Sequential mutation of a nanobody against an actinomycete cytoplasmic protein

The target was a cytoplasmic protein from Actinomycetes, possibly a single domain of it: MLEYTDAPGDRTTEHEHPDSVMVTLSSFRRRLHAGDAYRDVDLPTGLARWLPAQRHSGENIGDTASHALFVELKDGGPARPDEARLGPE

The starting binder was a nanobody, with residues numbered sequentially along the chain: QVQLQESGGGLVQAGGSLRLSCVASGRTGSLYVFVWFRQAPGKERKFVAAILPKGSFPAESVKGRFTISRDNAKNTVHLQMNSLKPEDTAVYYCHSVNLYSDKAYWGKGTQVTVSS

Co-folded model of the target and the binder:
Amino acid sequence: MLEYTDAPGDRTTEHEHPDSVMVTLSSFRRRLHAGDAYRDVDLPTGLARWLPAQRHSGENIGDTASHALFVELKDGGPARPDEARLGPE
Amino acid sequence: QVQLQESGGGLVQAGGSLRLSCVASGRTGSLYVFVWFRQAPGKERKFVAAILPKGSFPAESVKGRFTISRDNAKNTVHLQMNSLKPEDTAVYYCHSVNLYSDKAYWGKGTQVTVSS
Repeated sequence: MLEYTDAPGDRTTEHEHPDSVMVTLSSFRRRLHAGDAYRDVDLPTGLARWLPAQRHSGENIGDTASHALFVELKDGGPARPDEARLGPE
Repeated sequence: QVQLQESGGGLVQAGGSLRLSCVASGRTGSLYVFVWFRQAPGKERKFVAAILPKGSFPAESVKGRFTISRDNAKNTVHLQMNSLKPEDTAVYYCHSVNLYSDKAYWGKGTQVTVSS
């Protein structure tokens, strides 16, 4: 499990890899990149989101710090829901 | 479909201890992570500690003082709070999420007040 924090304007590098769940510990706004596509999302405190293993980068586009836990899922997908895919790739 | 109920709060002198409990009821089989948050008046909720099957993860500000534990047979999560300080004064909320449906659940909170 990883605890992640950043500041407004910070950008993550292009690879965040294992299947995981993000649990937000604060409220923040991010731009999520997948290839040429991107989505801007508001992330309230206490939100959970499935993050499939993918090449991904993100940027803090809000005015508050990002703070989240990333809970890595073991392989063997018994926890994997059929509708957990995030957006375009 | 899930209800979370906190208990164990109260008034305690600095240096004292409290043990909070959170009981989950309803369709609890898909709850993977439990988190304690706390909220002082006029402030945002802040992370305190999380527990999941792989272990427990306290916030840096409470590491060594607070311990989170889980009794799966009773669907209960505990927060043992030692060496309490006035800055720990807050309403403590139990929180959990269903990882399969992204649904999140909050308890109503239990007040902890630490006097000097």

All structures and all effects of mutation reported here were computed from modelled interfaces; none was measured by experiment.

1. The first mutant carried Y100N. Y100 lay in CDR3 of the binder, where its aromatic ring packed against the target's A79 and P81. With Y100N, the binder was predicted to hold the target more loosely than the starting design, which remained the current lead. N100 could not be placed with confidence. A likely reason is that a small polar side chain replaced a large aromatic one beside nonpolar target residues.

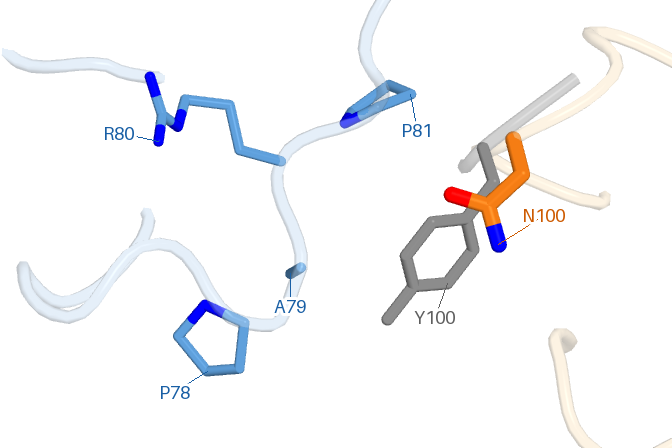
Close-up of Y100N, the mutant laid onto the earlier design's pose, with the old side chain in gray, the new one in orange and the target's P78, A79, R80 and P81 in blue. Only one of the repeated predictions is pictured each time, with dashes for its possible hydrogen bonds; some don't hold up in repeat predictions, and the text doesn't count them.

2. The second mutant combined F57Y/Y100H. F57, in CDR2, packed on the target's M1, while Y100 covered A79 and P81. On the matter of F57Y/Y100H, predicted binding suffered, and neither mutation was kept. The model gave no reliable placement for Y57 or H100. Both replacements were more polar than the originals, which may have suited these nonpolar contacts less well, but the two effects cannot be separated.

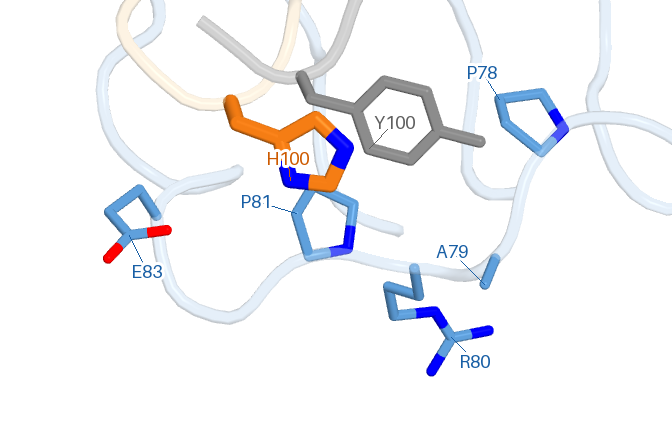
Close-up of Y100H with the target's P78, A79, R80, P81 and E83.

3. The third mutant, V97R/L99Q, changed two CDR3 residues. V97 packed on the target's A48 and L99 on its V21. The predicted binding outlook for V97R/L99Q was negative, and the current lead stood. Neither new side chain settled into a dependable position. The probable cause is that a charged and a polar group replaced two hydrophobic ones facing nonpolar target residues, although the pair does not show which change cost more.

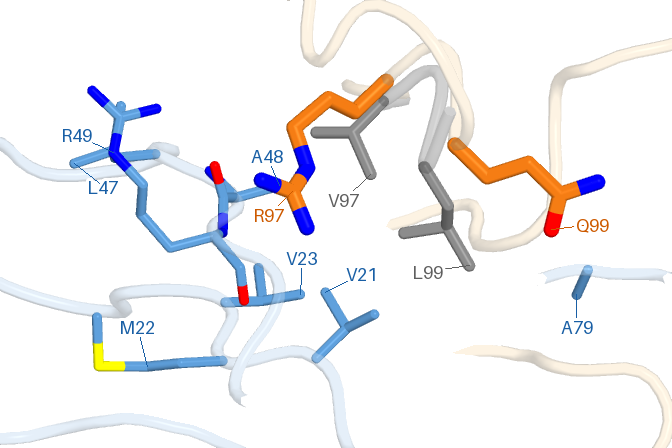
Close-up of V97R and L99Q, the mutant laid onto the earlier design's pose, with the target's V21, M22, V23, L47, A48, R49 and A79.

4. The fourth mutant carried L52V. L52, in CDR2, packed on the target's V71. In the L52V mutant, the bond with the target was predicted to be about as strong as in the current lead, so the mutation was not adopted. V52 still packed on V71. The shorter side chain was also hydrophobic, which probably explains why so little changed.

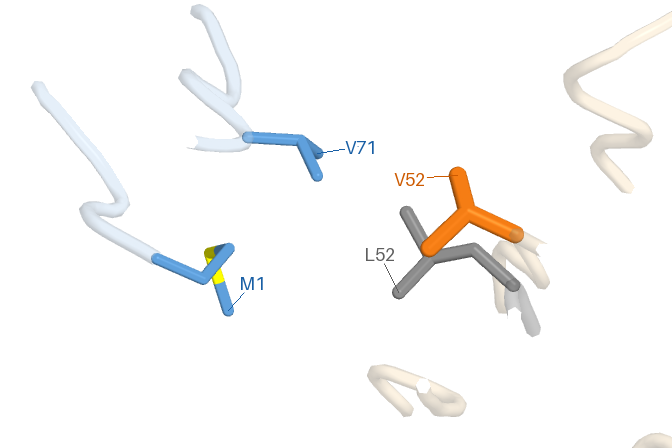
Close-up of L52V with the target's M1 and V71.

5. The fifth mutant combined F57M/Y100F, again replacing the residues that met the target's M1 and its A79 and P81. Per the model, binding moved neither clearly up nor down relative to the current lead, and both mutations were set aside. M57 packed on M1, E3 and L69, F100 reached W50, P78, R80 and P81, and the binder's L52 gained M1. Both new side chains were large and hydrophobic, which may have preserved the packing. Why the wider contacts brought no predicted gain is not apparent.

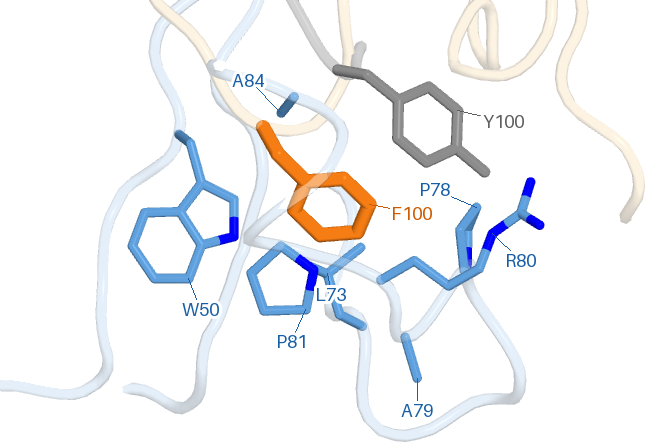
Close-up of Y100F with the target's W50, L73, P78, A79, R80, P81 and A84.

6. The sixth mutant, K54D/F57K, altered two CDR2 positions. K54 lay against the target's K74, a residue of like charge, and F57 packed on M1. For the binder in complex with the target, K54D/F57K was predicted to be an affinity-neutral change, and it was not carried forward. The D54 side chain hydrogen-bonded to the backbone of M1, K57 formed a salt bridge with E3, and L52 gained M1. The new polar contacts may simply have offset the loss of F57's hydrophobic packing.

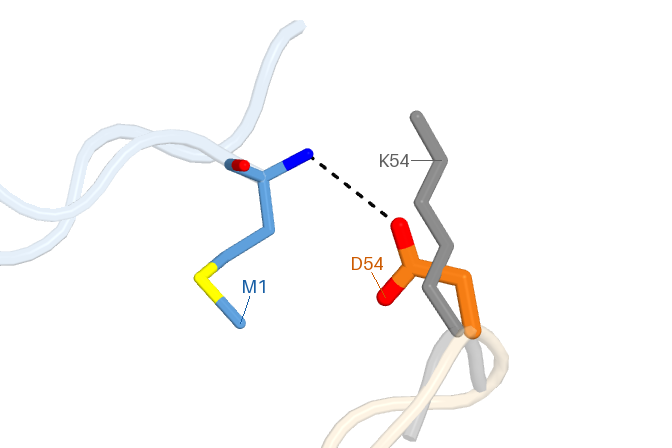
Close-up of K54D, the old binder laid onto the new pose, with the target's M1.

7. The seventh mutant returned to CDR3 with Y100W, replacing the tyrosine that packed on the target's A79 and P81 with a larger aromatic residue. Y100W was predicted to make the binder hold the target more loosely, and Y100 was retained. W100 had no confidently modelled position. Its extra bulk may have fitted poorly, since aromatic character alone evidently did not secure the contact.

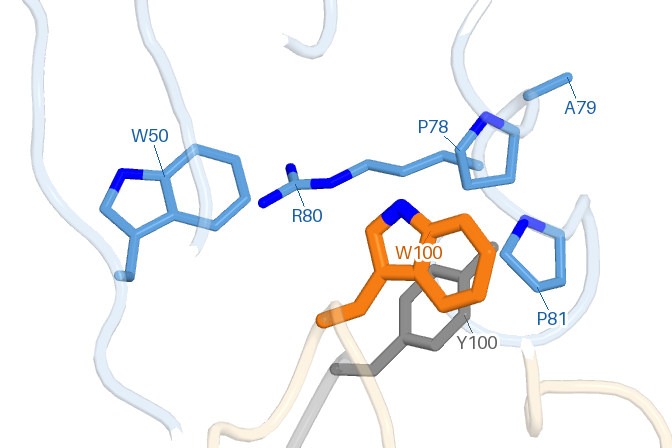
Close-up of Y100W with the target's W50, P78, A79, R80 and P81.

8. The eighth mutant carried L99K alone, at the CDR3 position that packed on the target's V21. With L99K, predicted binding suffered, and the current lead was unchanged. K99 could not be placed reliably. A positive charge is poorly matched to a nonpolar valine, which is the likely reason for the loss.

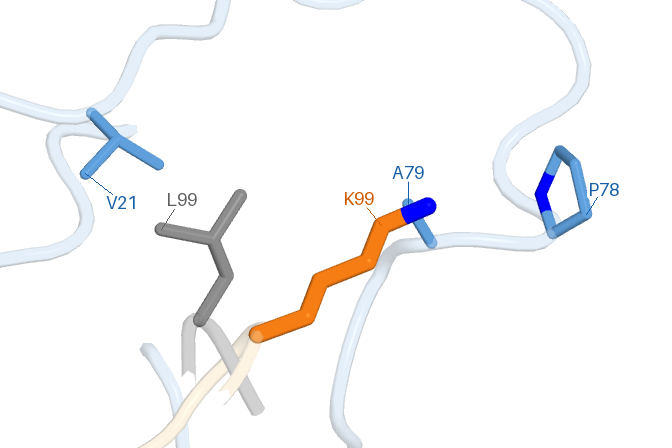
Close-up of L99K, the mutant laid onto the earlier design's pose, with the target's V21, P78 and A79.

9. The ninth mutant combined F57I/Y100R. As before, F57 packed on the target's M1 and Y100 on its A79 and P81. The predicted binding outlook for F57I/Y100R was positive, and both mutations were carried into a new current lead. I57 packed on M1 and E3, the binder's F47 gained H67, and L52 gained M1. R100 showed no steady contact. The improvement may reflect the broader packing around CDR2, but the pair was never split, so neither mutation can be credited alone.

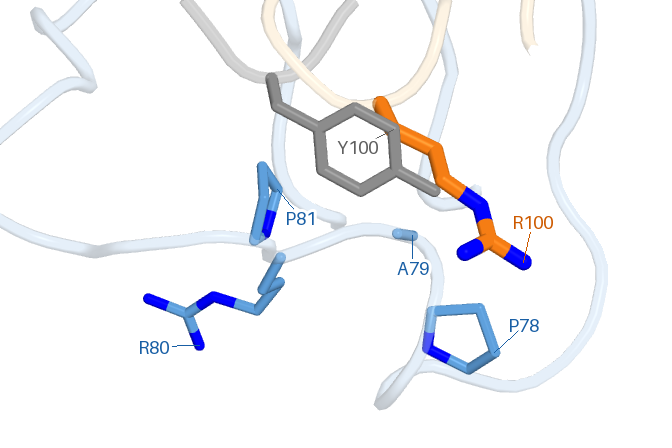
Close-up of Y100R with the target's P78, A79, R80 and P81.

10. The tenth mutant, V35A/L99K, was built on that lead. V35, in CDR1, made only slight contact with the target's L25, while L99 packed on V21. In the V35A/L99K mutant, the bond with the target was predicted to be much weaker than in the current lead, and both mutations were dropped. Neither new residue was confidently placed. The charge of K99 beside V21 probably contributed, as the loss with L99K alone suggests; the share due to V35A remains unknown.

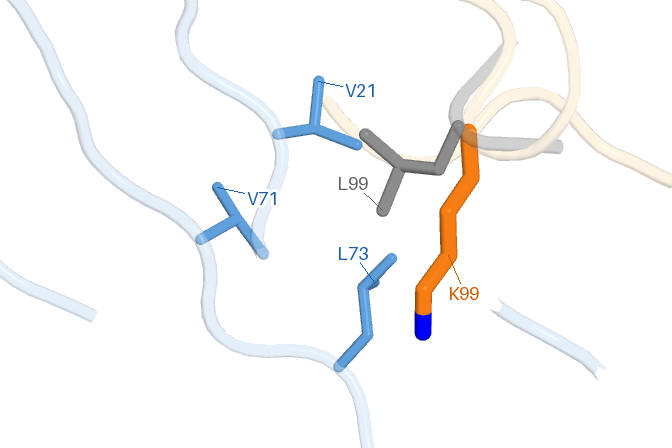
Close-up of L99K, the mutant laid onto the earlier design's pose, with the target's V21, V71 and L73.

11. The eleventh mutant combined L99M/A104Q. L99 packed on the target's V21, and A104, also in CDR3, made a marginal contact with G46. Per the model, binding after L99M/A104Q moved downward, and the current lead was kept. Neither M99 nor Q104 had a trustworthy position. Methionine is hydrophobic, so polarity at 99 cannot explain the result; the larger, polar Q104 may have contributed, but this was not isolated.

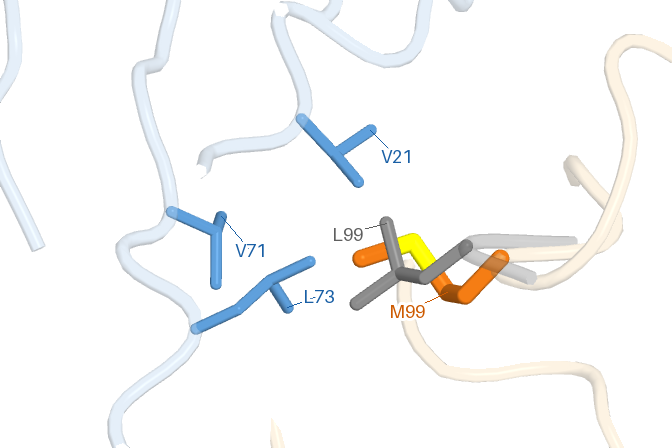
Close-up of L99M with the target's V21, V71 and L73.

12. The twelfth mutant carried L99I alone, replacing the leucine that packed on the target's V21 with its isomer. For the binder in complex with the target, L99I was predicted to be an affinity-neutral change, and L99 was retained. I99 made only light contact with V21 and L73. The equal size and hydrophobicity of the two side chains probably account for the similar result.

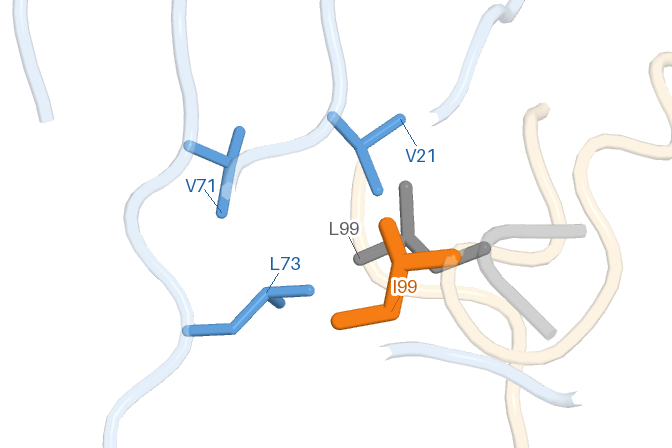
Close-up of L99I with the target's V21, V71 and L73.

13. The thirteenth mutant carried V33L in CDR1. V33 had only a marginal contact with the target's V71. With V33L, the binder was predicted to hold the target more tightly, and the mutation was added to the current lead. L33 packed on V23 and L69. The longer hydrophobic side chain probably filled the space beside these nonpolar residues better.

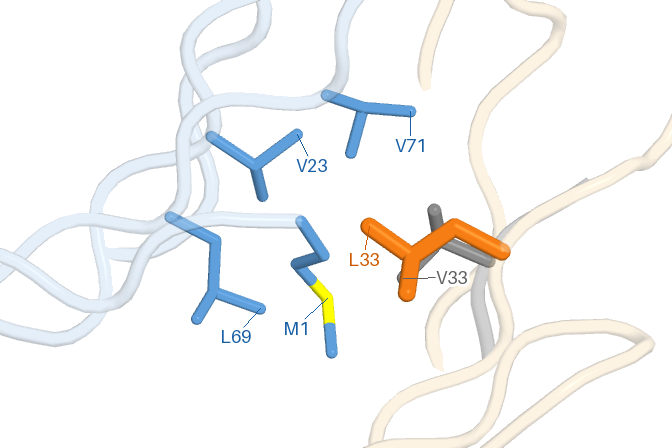
Close-up of V33L with the target's M1, V23, L69 and V71.

14. The fourteenth mutant, L33D/H95D, changed the newly introduced L33, which packed on the target's V23 and L69, and the CDR3 residue H95, which packed on G46 and whose side chain hydrogen-bonded to that residue's backbone. On the matter of L33D/H95D, predicted binding suffered severely, and the current lead stood. Neither aspartate was placed with confidence. A negative charge in the hydrophobic setting of L33 was probably harmful, though the cost of losing H95 cannot be separated.

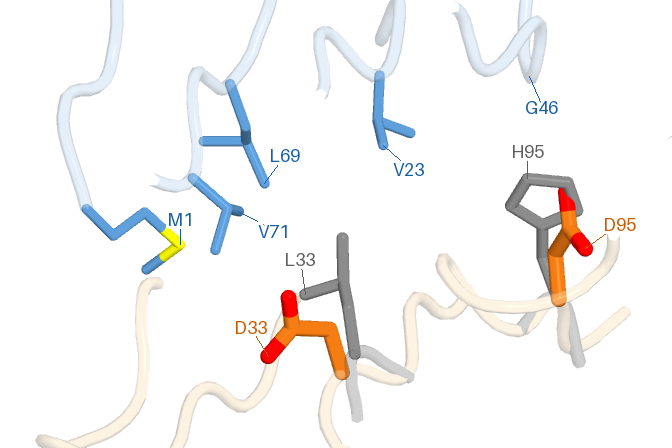
Close-up of L33D and H95D, the mutant laid onto the earlier design's pose, with the target's M1, V23, G46, L69 and V71.

15. The fifteenth mutant carried D102L in CDR3. In the current lead, D102 packed on the target's A48, R49 and W50, and its side chain hydrogen-bonded to the backbone of W50. The predicted binding outlook for D102L was positive, and the mutation was kept. L102 packed on V21, R49, W50, P78 and A84. R100 gained a backbone-to-backbone hydrogen bond with A79, and W106 shifted its packing from G46 to T45. The hydrophobic leucine probably suited this largely nonpolar surrounding better than a charged aspartate.

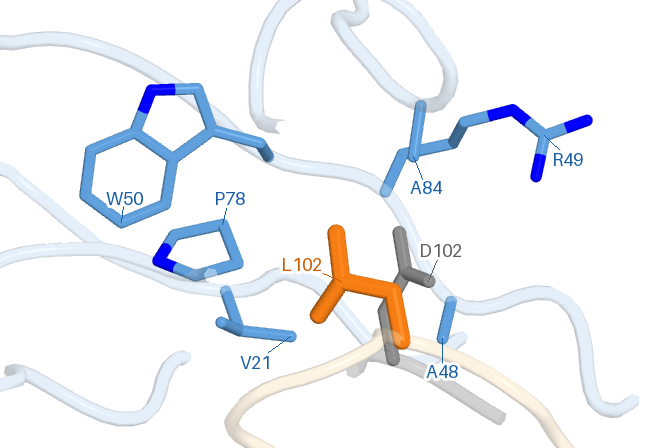
Close-up of D102L with the target's V21, A48, R49, W50, P78 and A84.

16. The sixteenth mutant combined G55T/L99I. G55, in CDR2, lightly met the target's M1, and L99 packed on V21. In the G55T/L99I mutant, the bond with the target was predicted to be about as strong as in the current lead, and neither mutation was adopted. T55 still met M1 only lightly, while I99 packed on V21 and L73. The exchange of similar hydrophobic residues at 99 again probably mattered little.

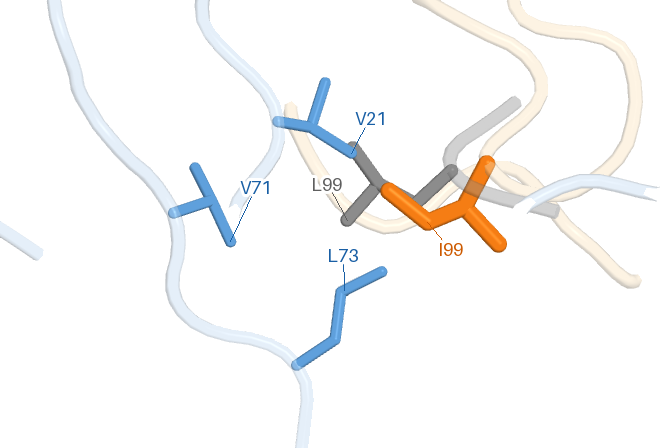
Close-up of L99I with the target's V21, V71 and L73.

17. The seventeenth mutant carried P53R in CDR2, where P53 had no steady contact with the target. Per the model, binding moved neither clearly up nor down relative to the current lead, which was left unaltered. R53 likewise found no lasting contact, although L99 gained packing on V71. A side chain that does not engage the target would be expected to have little effect.

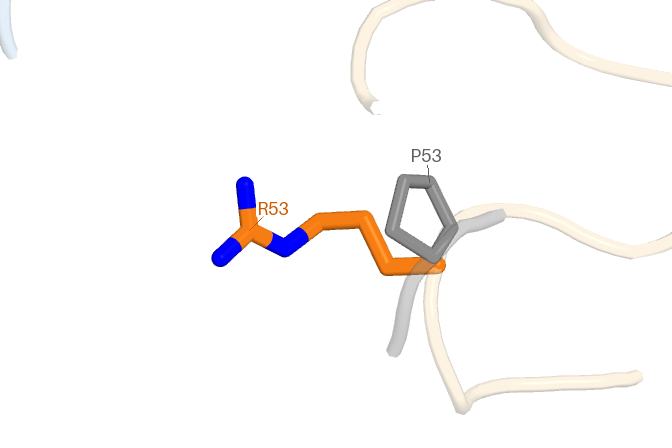
Close-up of P53R, with no target residue near enough to be drawn.

The best design overall was therefore the lead established by D102L, which carried V33L/F57I/Y100R/D102L and was predicted to bind far more tightly than the starting binder, with moderate confidence in its modelled interface: QVQLQESGGGLVQAGGSLRLSCVASGRTGSLYLFVWFRQAPGKERKFVAAILPKGSIPAESVKGRFTISRDNAKNTVHLQMNSLKPEDTAVYYCHSVNLRSLKAYWGKGTQVTVSS

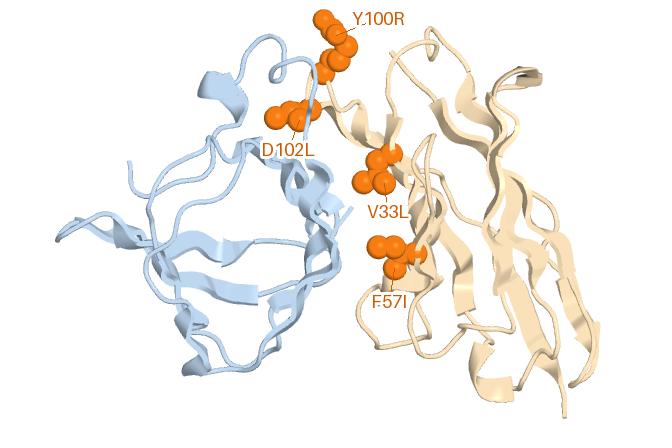
The whole final complex, with the target in pale blue, the binder in pale orange and the side chains that differ from the start as orange spheres.

Taken together, the predictions favored a binder that presents a mostly hydrophobic surface to this target. Position 33 favored leucine, against V23 and, in one model, L69; aspartate there, tested only with H95D, accompanied a large loss. Position 99 needed a hydrophobic side chain facing V21: leucine and isoleucine were interchangeable, lysine was unfavorable, and the poor results with glutamine and methionine came from double mutants. Position 102 favored leucine over aspartate, amid V21, W50, P78 and A84. Position 52 accepted leucine or valine against V71.

Other positions call for more caution. At 57, isoleucine appeared in the improved pair, whereas methionine and lysine appeared in neutral ones. At 100, asparagine and tryptophan were unfavorable alone, while arginine was favorable only as tested with F57I. H95 is best retained for its polar contact with G46, and V97 for its packing on V23 and A48, although neither was tested alone. The predictions therefore advise against placing charge at 99 or extra aromatic bulk at 100, and suggest little return from changing position 53, which does not engage the target.